# Side chains at a minibinder's interface with ferritin

The target is ferritin from Lawsonella: MTKANSEFHKLLQEQIEHELASSNQYLAMFIHYDNLDMPQMAGVFKTHANEEYDHAMQMIQYLQDANIKPDVPAVPAVRNDFDGIVEPVREALKQEQFVTAKIDKLARVARDSYDFPGESFIKKFVDEQLEEEAYFNRLLTIVESKGATVFEVENWVAREIAGSATN

The starting minibinder is: MSAEEVNRKYIRMVRALKAYIRDGDEAGLRAAMRSMDEALKDAFERILERIAAGEGRRAEQVRKMLAAFREFRAQ

Here is the predicted structure of the unmutated complex.
Amino acid sequence: MTKANSEFHKLLQEQIEHELASSNQYLAMFIHYDNLDMPQMAGVFKTHANEEYDHAMQMIQYLQDANIKPDVPAVPAVRNDFDGIVEPVREALKQEQFVTAKIDKLARVARDSYDFPGESFIKKFVDEQLEEEAYFNRLLTIVESKGATVFEVENWVAREIAGSATN
Amino acid sequence: MSAEEVNRKYIRMVRALKAYIRDGDEAGLRAAMRSMDEALKDAFERILERIAAGEGRRAEQVRKMLAAFREFRAQ
């Protein structure tokens, strides 16, 4: 089995770690809200934990399809303790901004090296990062608002996820 | 009361109920109960009731919290 062959492949291997770390961090945020009996907010972070894990799996498969055996990286410990209902959302936005910067670099490296398969592959993650940052910016605005009690936040999230079926 | 103050009292109560169920810490639960006015107690009880009406292990755990909340609220 071979090591990563290009700068794009090397960076994509590093990105697997970032995606797995993001997945674990979202899992810790799920646990925080679940322990506060906030099932709607907990669901937001559980869903995102699963999505980040799937991103890592897609990047692993891309390297496998390119005949580059990926390593399963060591993943840093995540933050497990939060105060209140705003901190995890602030941290989530910072995390998405960090990932966006890394994904943008992958896109630039693919383009600058004429790596057309790499450029095509990474484009969907570029598009998704725009959506993820917009989502967490909106959620942060809601949880930071003057009337954002636990009750109001849970109701708002329920309506956004389920439409009109909840409170 | 500010949303920040409401959220602190909410979190205090959740933690006090869990500590009571886990360790029998009645003093912490009584202190949390005294910090909430009746409107906030009503809102808190309704959230627990919604979760407790569901199924599964989480609903079972919340039913224990709800029972403890009602017991100490009645004192």

Every structure and binding outcome here is a computed prediction, and none comes from a measurement.

## Helices 1 and 3 around target F151

Problem: Each mutant is compared with the reference, the best design so far, which at first is the starting one. What does A43Q, in binder helix 3, do?

Solution: Predicted binding stays about the same, so the reference stands. Alanine and glutamine both rest against target F151, and the longer, polar side chain finds no additional partner.

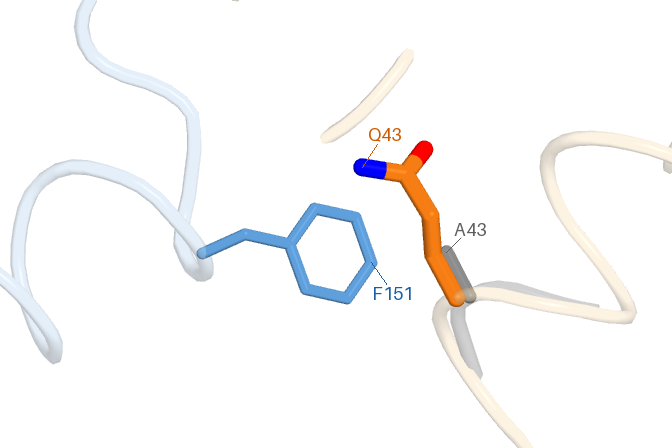
A43Q beside target F151, with the old side chain gray, the new one orange and the target residue blue. Only one of the repeated predictions is pictured each time, with dashes for its possible hydrogen bonds; the text goes by what most predictions agree on, which may be fewer bonds.

Problem: How does Y10Q, in binder helix 1, fare?

Solution: This mutant is expected to be a far weaker binder and is dropped. Tyrosine hydrogen-bonds to the backbone of target L36 and D37 while lying against V150 and F151. With glutamine, the binder cannot be placed reliably on the target, so its contacts are unknown. Presumably a flexible amide cannot replace a ring that combines nonpolar packing with a well-placed hydroxyl.

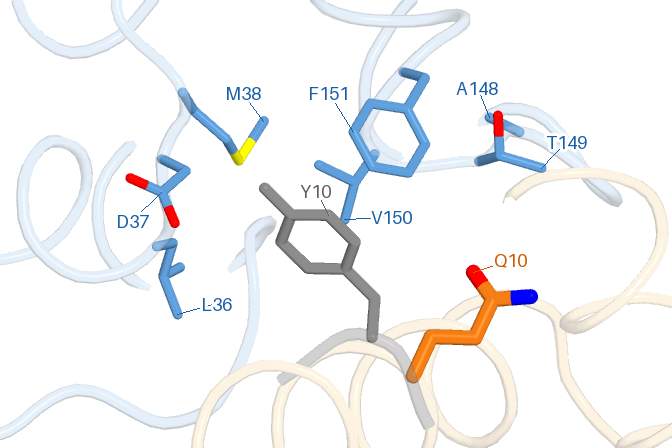
Y10Q with target residues including L36, D37, V150 and F151.

Problem: What follows from I47R in binder helix 3?

Solution: The change is predicted to boost binding greatly, and the mutant becomes the reference. Isoleucine touches only target F151. Arginine keeps that contact, packs against target E154, forms a salt bridge with it and hydrogen-bonds to the backbone of target D37. Elsewhere, binder K18 gains a salt bridge to target D37, while binder I51 loses contact with target D37 and P39. The site appears to suit a side chain that can both cover F151 and reach the polar groups nearby.

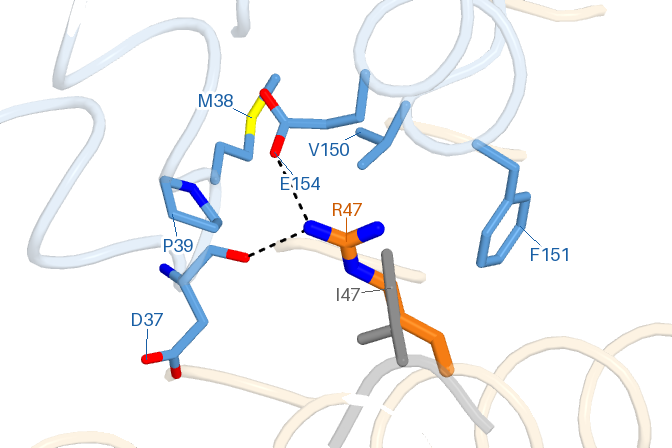
I47R with target residues including D37, F151 and E154.

Problem: With arginine at binder position 47, what is the effect of A43Q?

Solution: Binding is expected to be essentially unchanged, and alanine stays. Even with a new neighbour one helical turn away, either side chain meets only target F151.

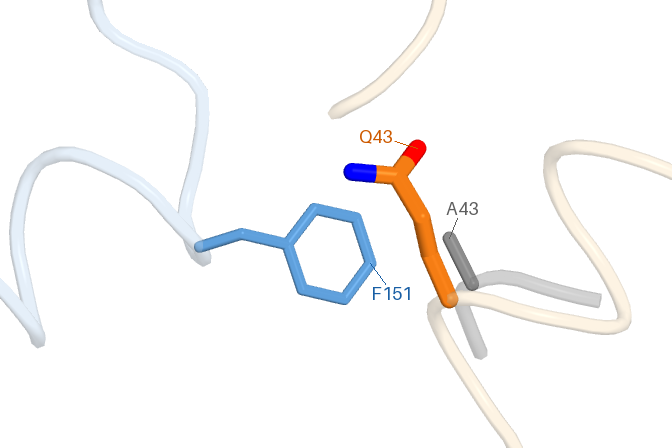
A43Q next to target F151.

## The target loop at D37 and its surroundings

Problem: M65E puts an acidic side chain into binder helix 4. How does the mutant compare?

Solution: It is expected to be a much stronger binder and takes over as the reference. Methionine only grazes target D37, and glutamate brings a negative charge near that aspartate, which would ordinarily be unfavourable. Binder I51 regains target P39, binder K18 trades its hydrogen bond to the backbone of target N35 for packing against that residue, and binder R58 loses its salt bridge to target D37. These contacts do not explain so large a gain.

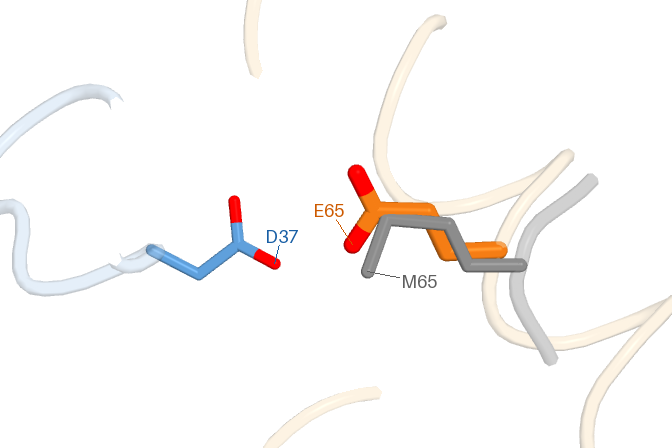
M65E near target D37.

Problem: What happens when R47H replaces the arginine in binder helix 3?

Solution: Histidine is predicted to boost binding, and it is carried forward with M65E. In the reference, arginine lies against target F151 and E154 and forms a salt bridge with the latter, but no longer bonds to the backbone of target D37. Histidine keeps both packing contacts and restores the hydrogen bond, giving up the salt bridge. The charge pair therefore seems dispensable, and a compact polar ring may fit here better.

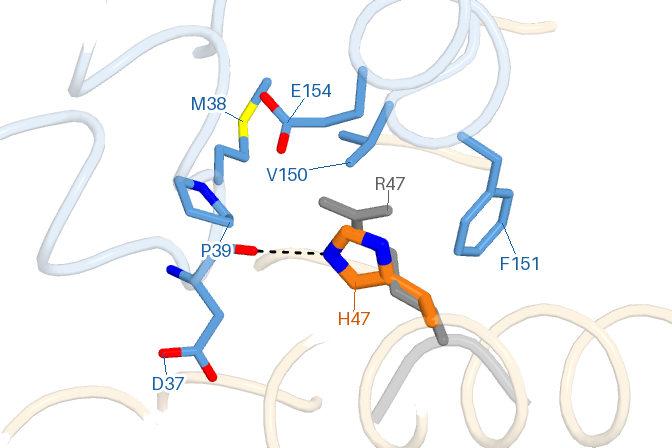
R47H among target residues including D37, F151 and E154.

Problem: How does the reference respond to Y10E in helix 1?

Solution: The change is predicted to diminish binding sharply and is not kept. Glutamate touches target T149 and V150 and bonds to the V150 backbone, but lacks tyrosine's links to target L36, D37 and F151. Binder A3 also comes away from target G147, A148 and T149. New contacts from binder N7 to target I85 and binder H47 to target V150 apparently fail to compensate. Besides removing the ring, the change may be penalised for placing a charge against nonpolar surface.

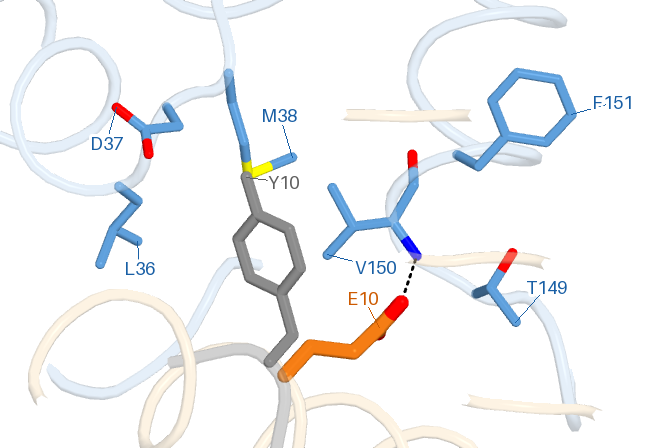
Y10E with target residues including L36, D37, T149, V150 and F151.

Problem: What does A43Q do in a binder carrying H47 and E65?

Solution: It makes little difference to predicted binding, and the reference is retained. Glutamine again takes over alanine's contact with target F151 and adds no other.

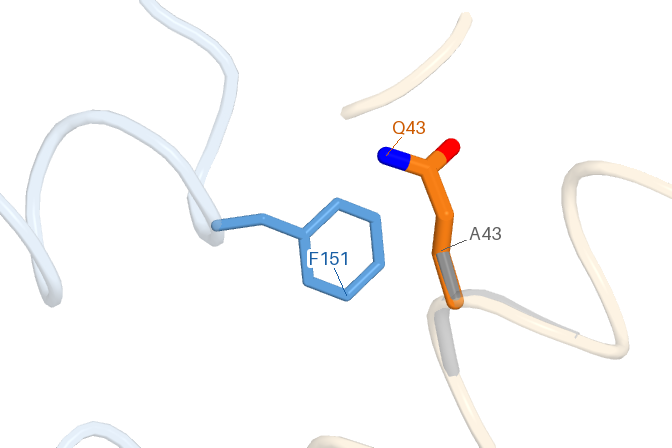
A43Q alongside target F151.

Problem: L48A shortens a side chain in binder helix 3. What is the result?

Solution: The mutant is expected to bind about as well as the reference, which stays in place. Leucine makes only glancing contact with target D37, and alanine has no persistent target partner, so there seems to be little to lose.

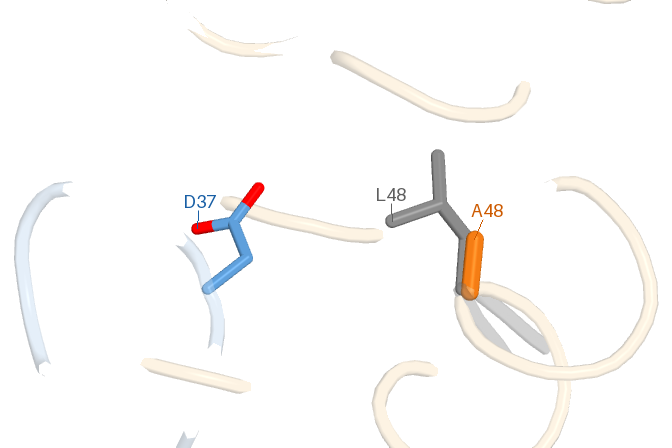
L48A near target D37.

Problem: What is the effect of Y10S in binder helix 1?

Solution: A weaker binder is expected, so tyrosine remains. Serine has a hydroxyl too, but it makes neither of tyrosine's backbone hydrogen bonds and only brushes target F151, probably because it is so short. Binder V6 and F44 gain contact with F151, which may offset part of the loss.

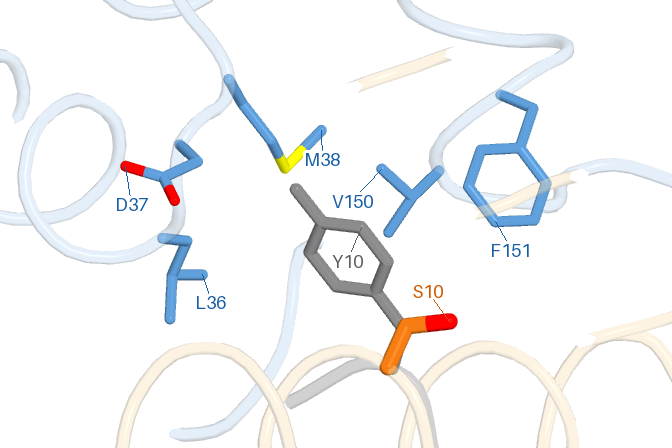
Y10S with target L36, D37, M38, V150 and F151.

Problem: L48R adds a positive charge to binder helix 3. How does it fare?

Solution: Arginine is predicted to diminish binding and is left out. Where leucine scarcely reaches target D37, arginine packs against it and forms a salt bridge, while binder V14 loses its own contact with D37. One possible reading is that arginine disturbs a region already engaged by binder Y10, K18 and H47, which the small alanine would not do.

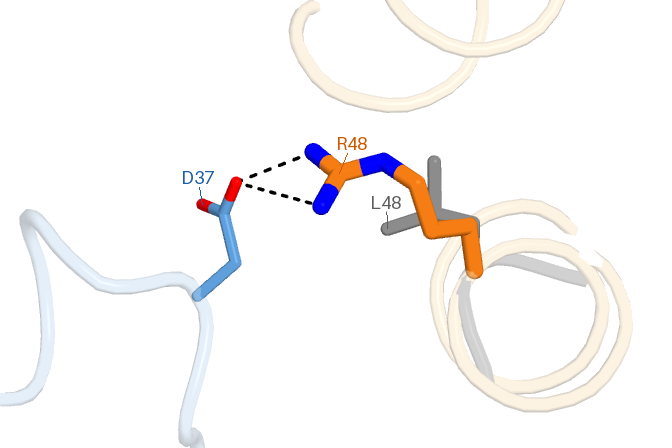
L48R beside target D37.

Problem: What does Y10P do in binder helix 1?

Solution: This mutant is expected to be a much weaker binder, and the reference holds. Proline touches target F151 but loses the contact with V150 and the bonds to the L36 and D37 backbone. Binder A3 leaves target G147, A148 and T149, although binder M1 forms a backbone hydrogen bond with G147, binder V6 touches G147 and binder F44 meets target F151. Proline lacks a backbone NH, so it may distort the helix in addition to removing the aromatic ring.

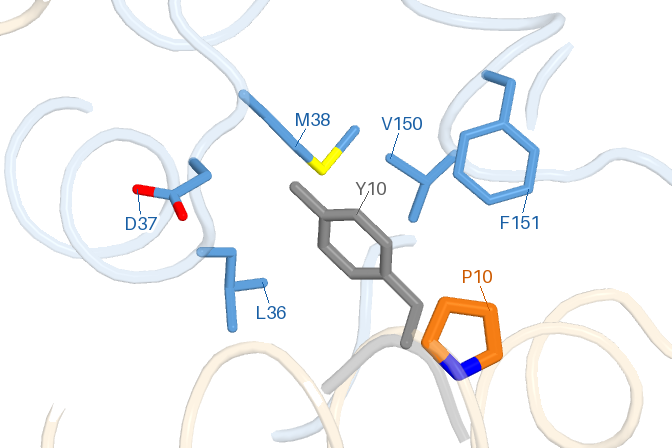
Y10P with target L36, D37, M38, V150 and F151.

## Helix 4 and the flanks of the site

Problem: How does E71L, in binder helix 4, compare with the reference?

Solution: Predicted binding is about level, and the change is not adopted. Neither glutamate nor leucine makes lasting contact with the target, which probably explains why removing the charge matters so little.

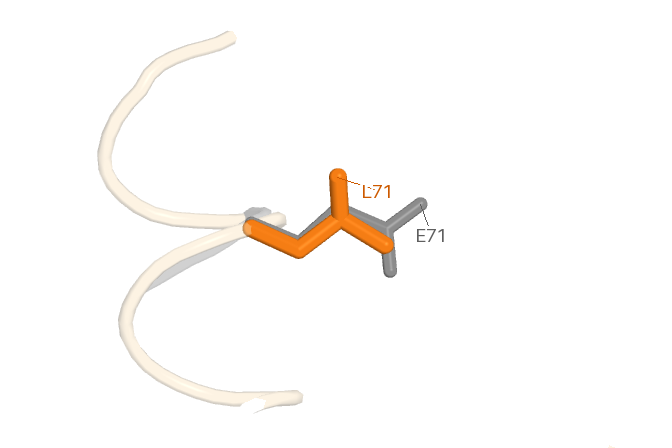
E71L, with no target residue close enough to be drawn.

Problem: What follows from R58H in the same helix?

Solution: The change is predicted to leave binding much as it is, so arginine stays. Its salt bridge to target D34 gives way to a histidine that hydrogen-bonds to target D37 and leans on P39. The two arrangements may be of similar value.

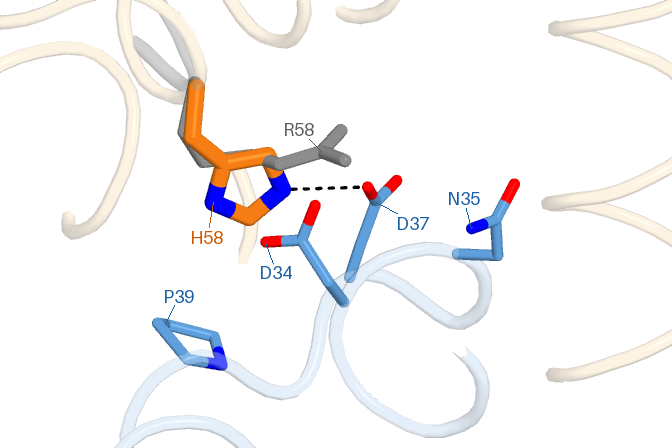
R58H with target D34, N35, D37 and P39.

Problem: I11W enlarges a nonpolar side chain in binder helix 1. What happens?

Solution: The mutant is expected to be a weaker binder and is set aside. Tryptophan keeps isoleucine's contacts with target L36 and G84 and adds I85, so the contacts alone do not account for the decline. The bulky ring may fit this space less comfortably.

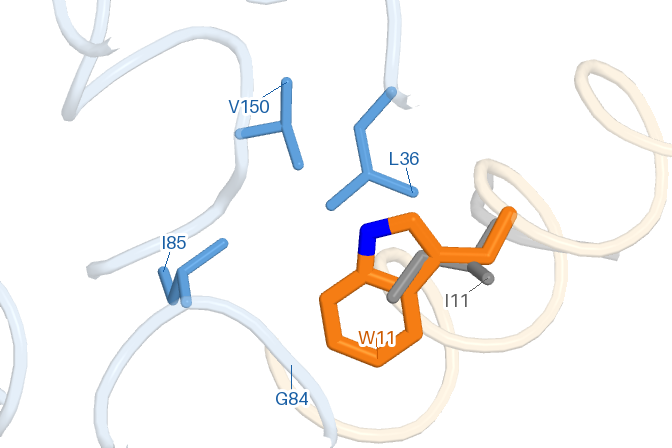
I11W with target L36, G84, I85 and V150.

Problem: What is the result of N7L in binder helix 1?

Solution: Leucine is predicted to diminish binding, and asparagine is kept. Asparagine hydrogen-bonds to the backbone of target A148 and V150 and sits against T149 and V150, whereas leucine touches only target I85. Though similar in size, leucine has no side-chain amide, and the missing hydrogen bonds are the likely cost.

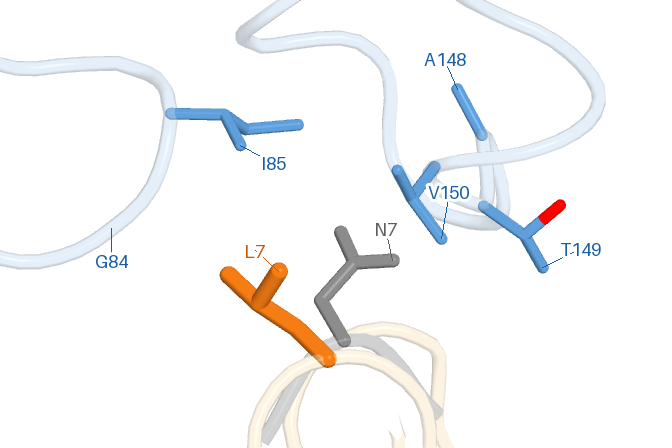
N7L with target G84, I85, A148, T149 and V150.

Problem: How does R50F, in binder helix 3, affect the design?

Solution: No clear shift in binding is predicted, and the reference is unchanged. Arginine only skims target N155, and phenylalanine settles on no target residue, suggesting that this position contributes little.

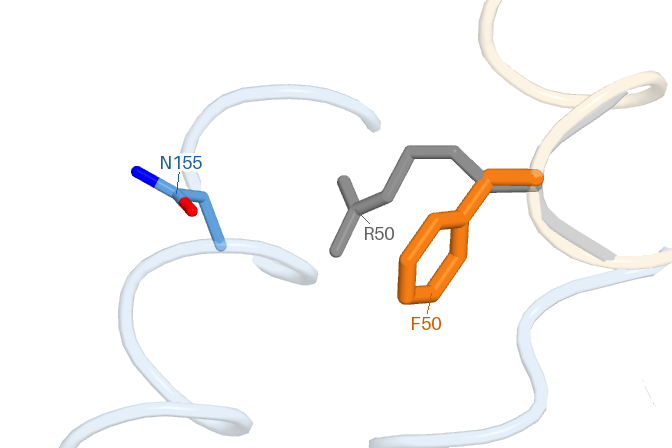
R50F near target N155.

## What this ferritin surface wants

The best design carries I47H/M65E and is expected to be a far stronger binder than the start, with a confidently predicted interface.

Its sequence is: MSAEEVNRKYIRMVRALKAYIRDGDEAGLRAAMRSMDEALKDAFERHLERIAAGEGRRAEQVRKELAAFREFRAQ

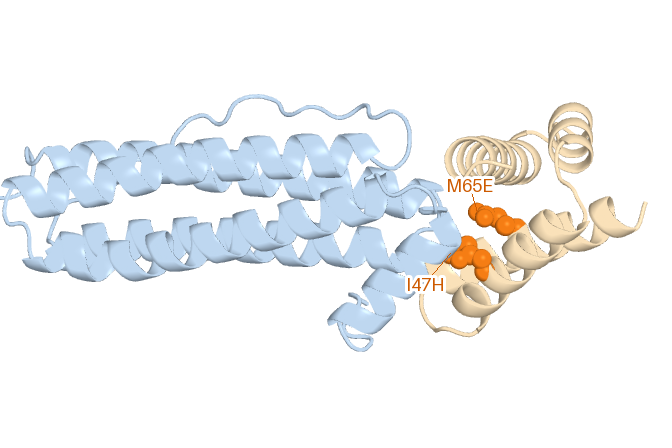
The whole final complex, with the target pale blue, the binder pale orange and the changed side chains, H47 and E65, as orange spheres.

The predictions favor a binder that covers target V150 and F151 while hydrogen-bonding to the nearby backbone. In binder helix 1, that means tyrosine at position 10, which does both and outperforms every replacement tried, and asparagine at 7 to engage the backbone of target A148 and V150. At binder position 11, a moderately sized nonpolar isoleucine is preferred to tryptophan.

At binder position 47, the predictions favor a polar side chain that packs against target F151 and E154 and reaches the D37 backbone, with histidine ahead of arginine and arginine well ahead of isoleucine. They also strongly favor glutamate over methionine at 65, for reasons the contacts do not reveal. Binder positions 43, 50, 58 and 71 tolerate the changes tried, and 48 accepts alanine.

The changes to avoid, on these predictions, are replacing binder Y10, removing the amide at 7, adding tryptophan's bulk at 11 and placing arginine at 48. As the last two show, an extra contact or salt bridge does not by itself improve predicted binding.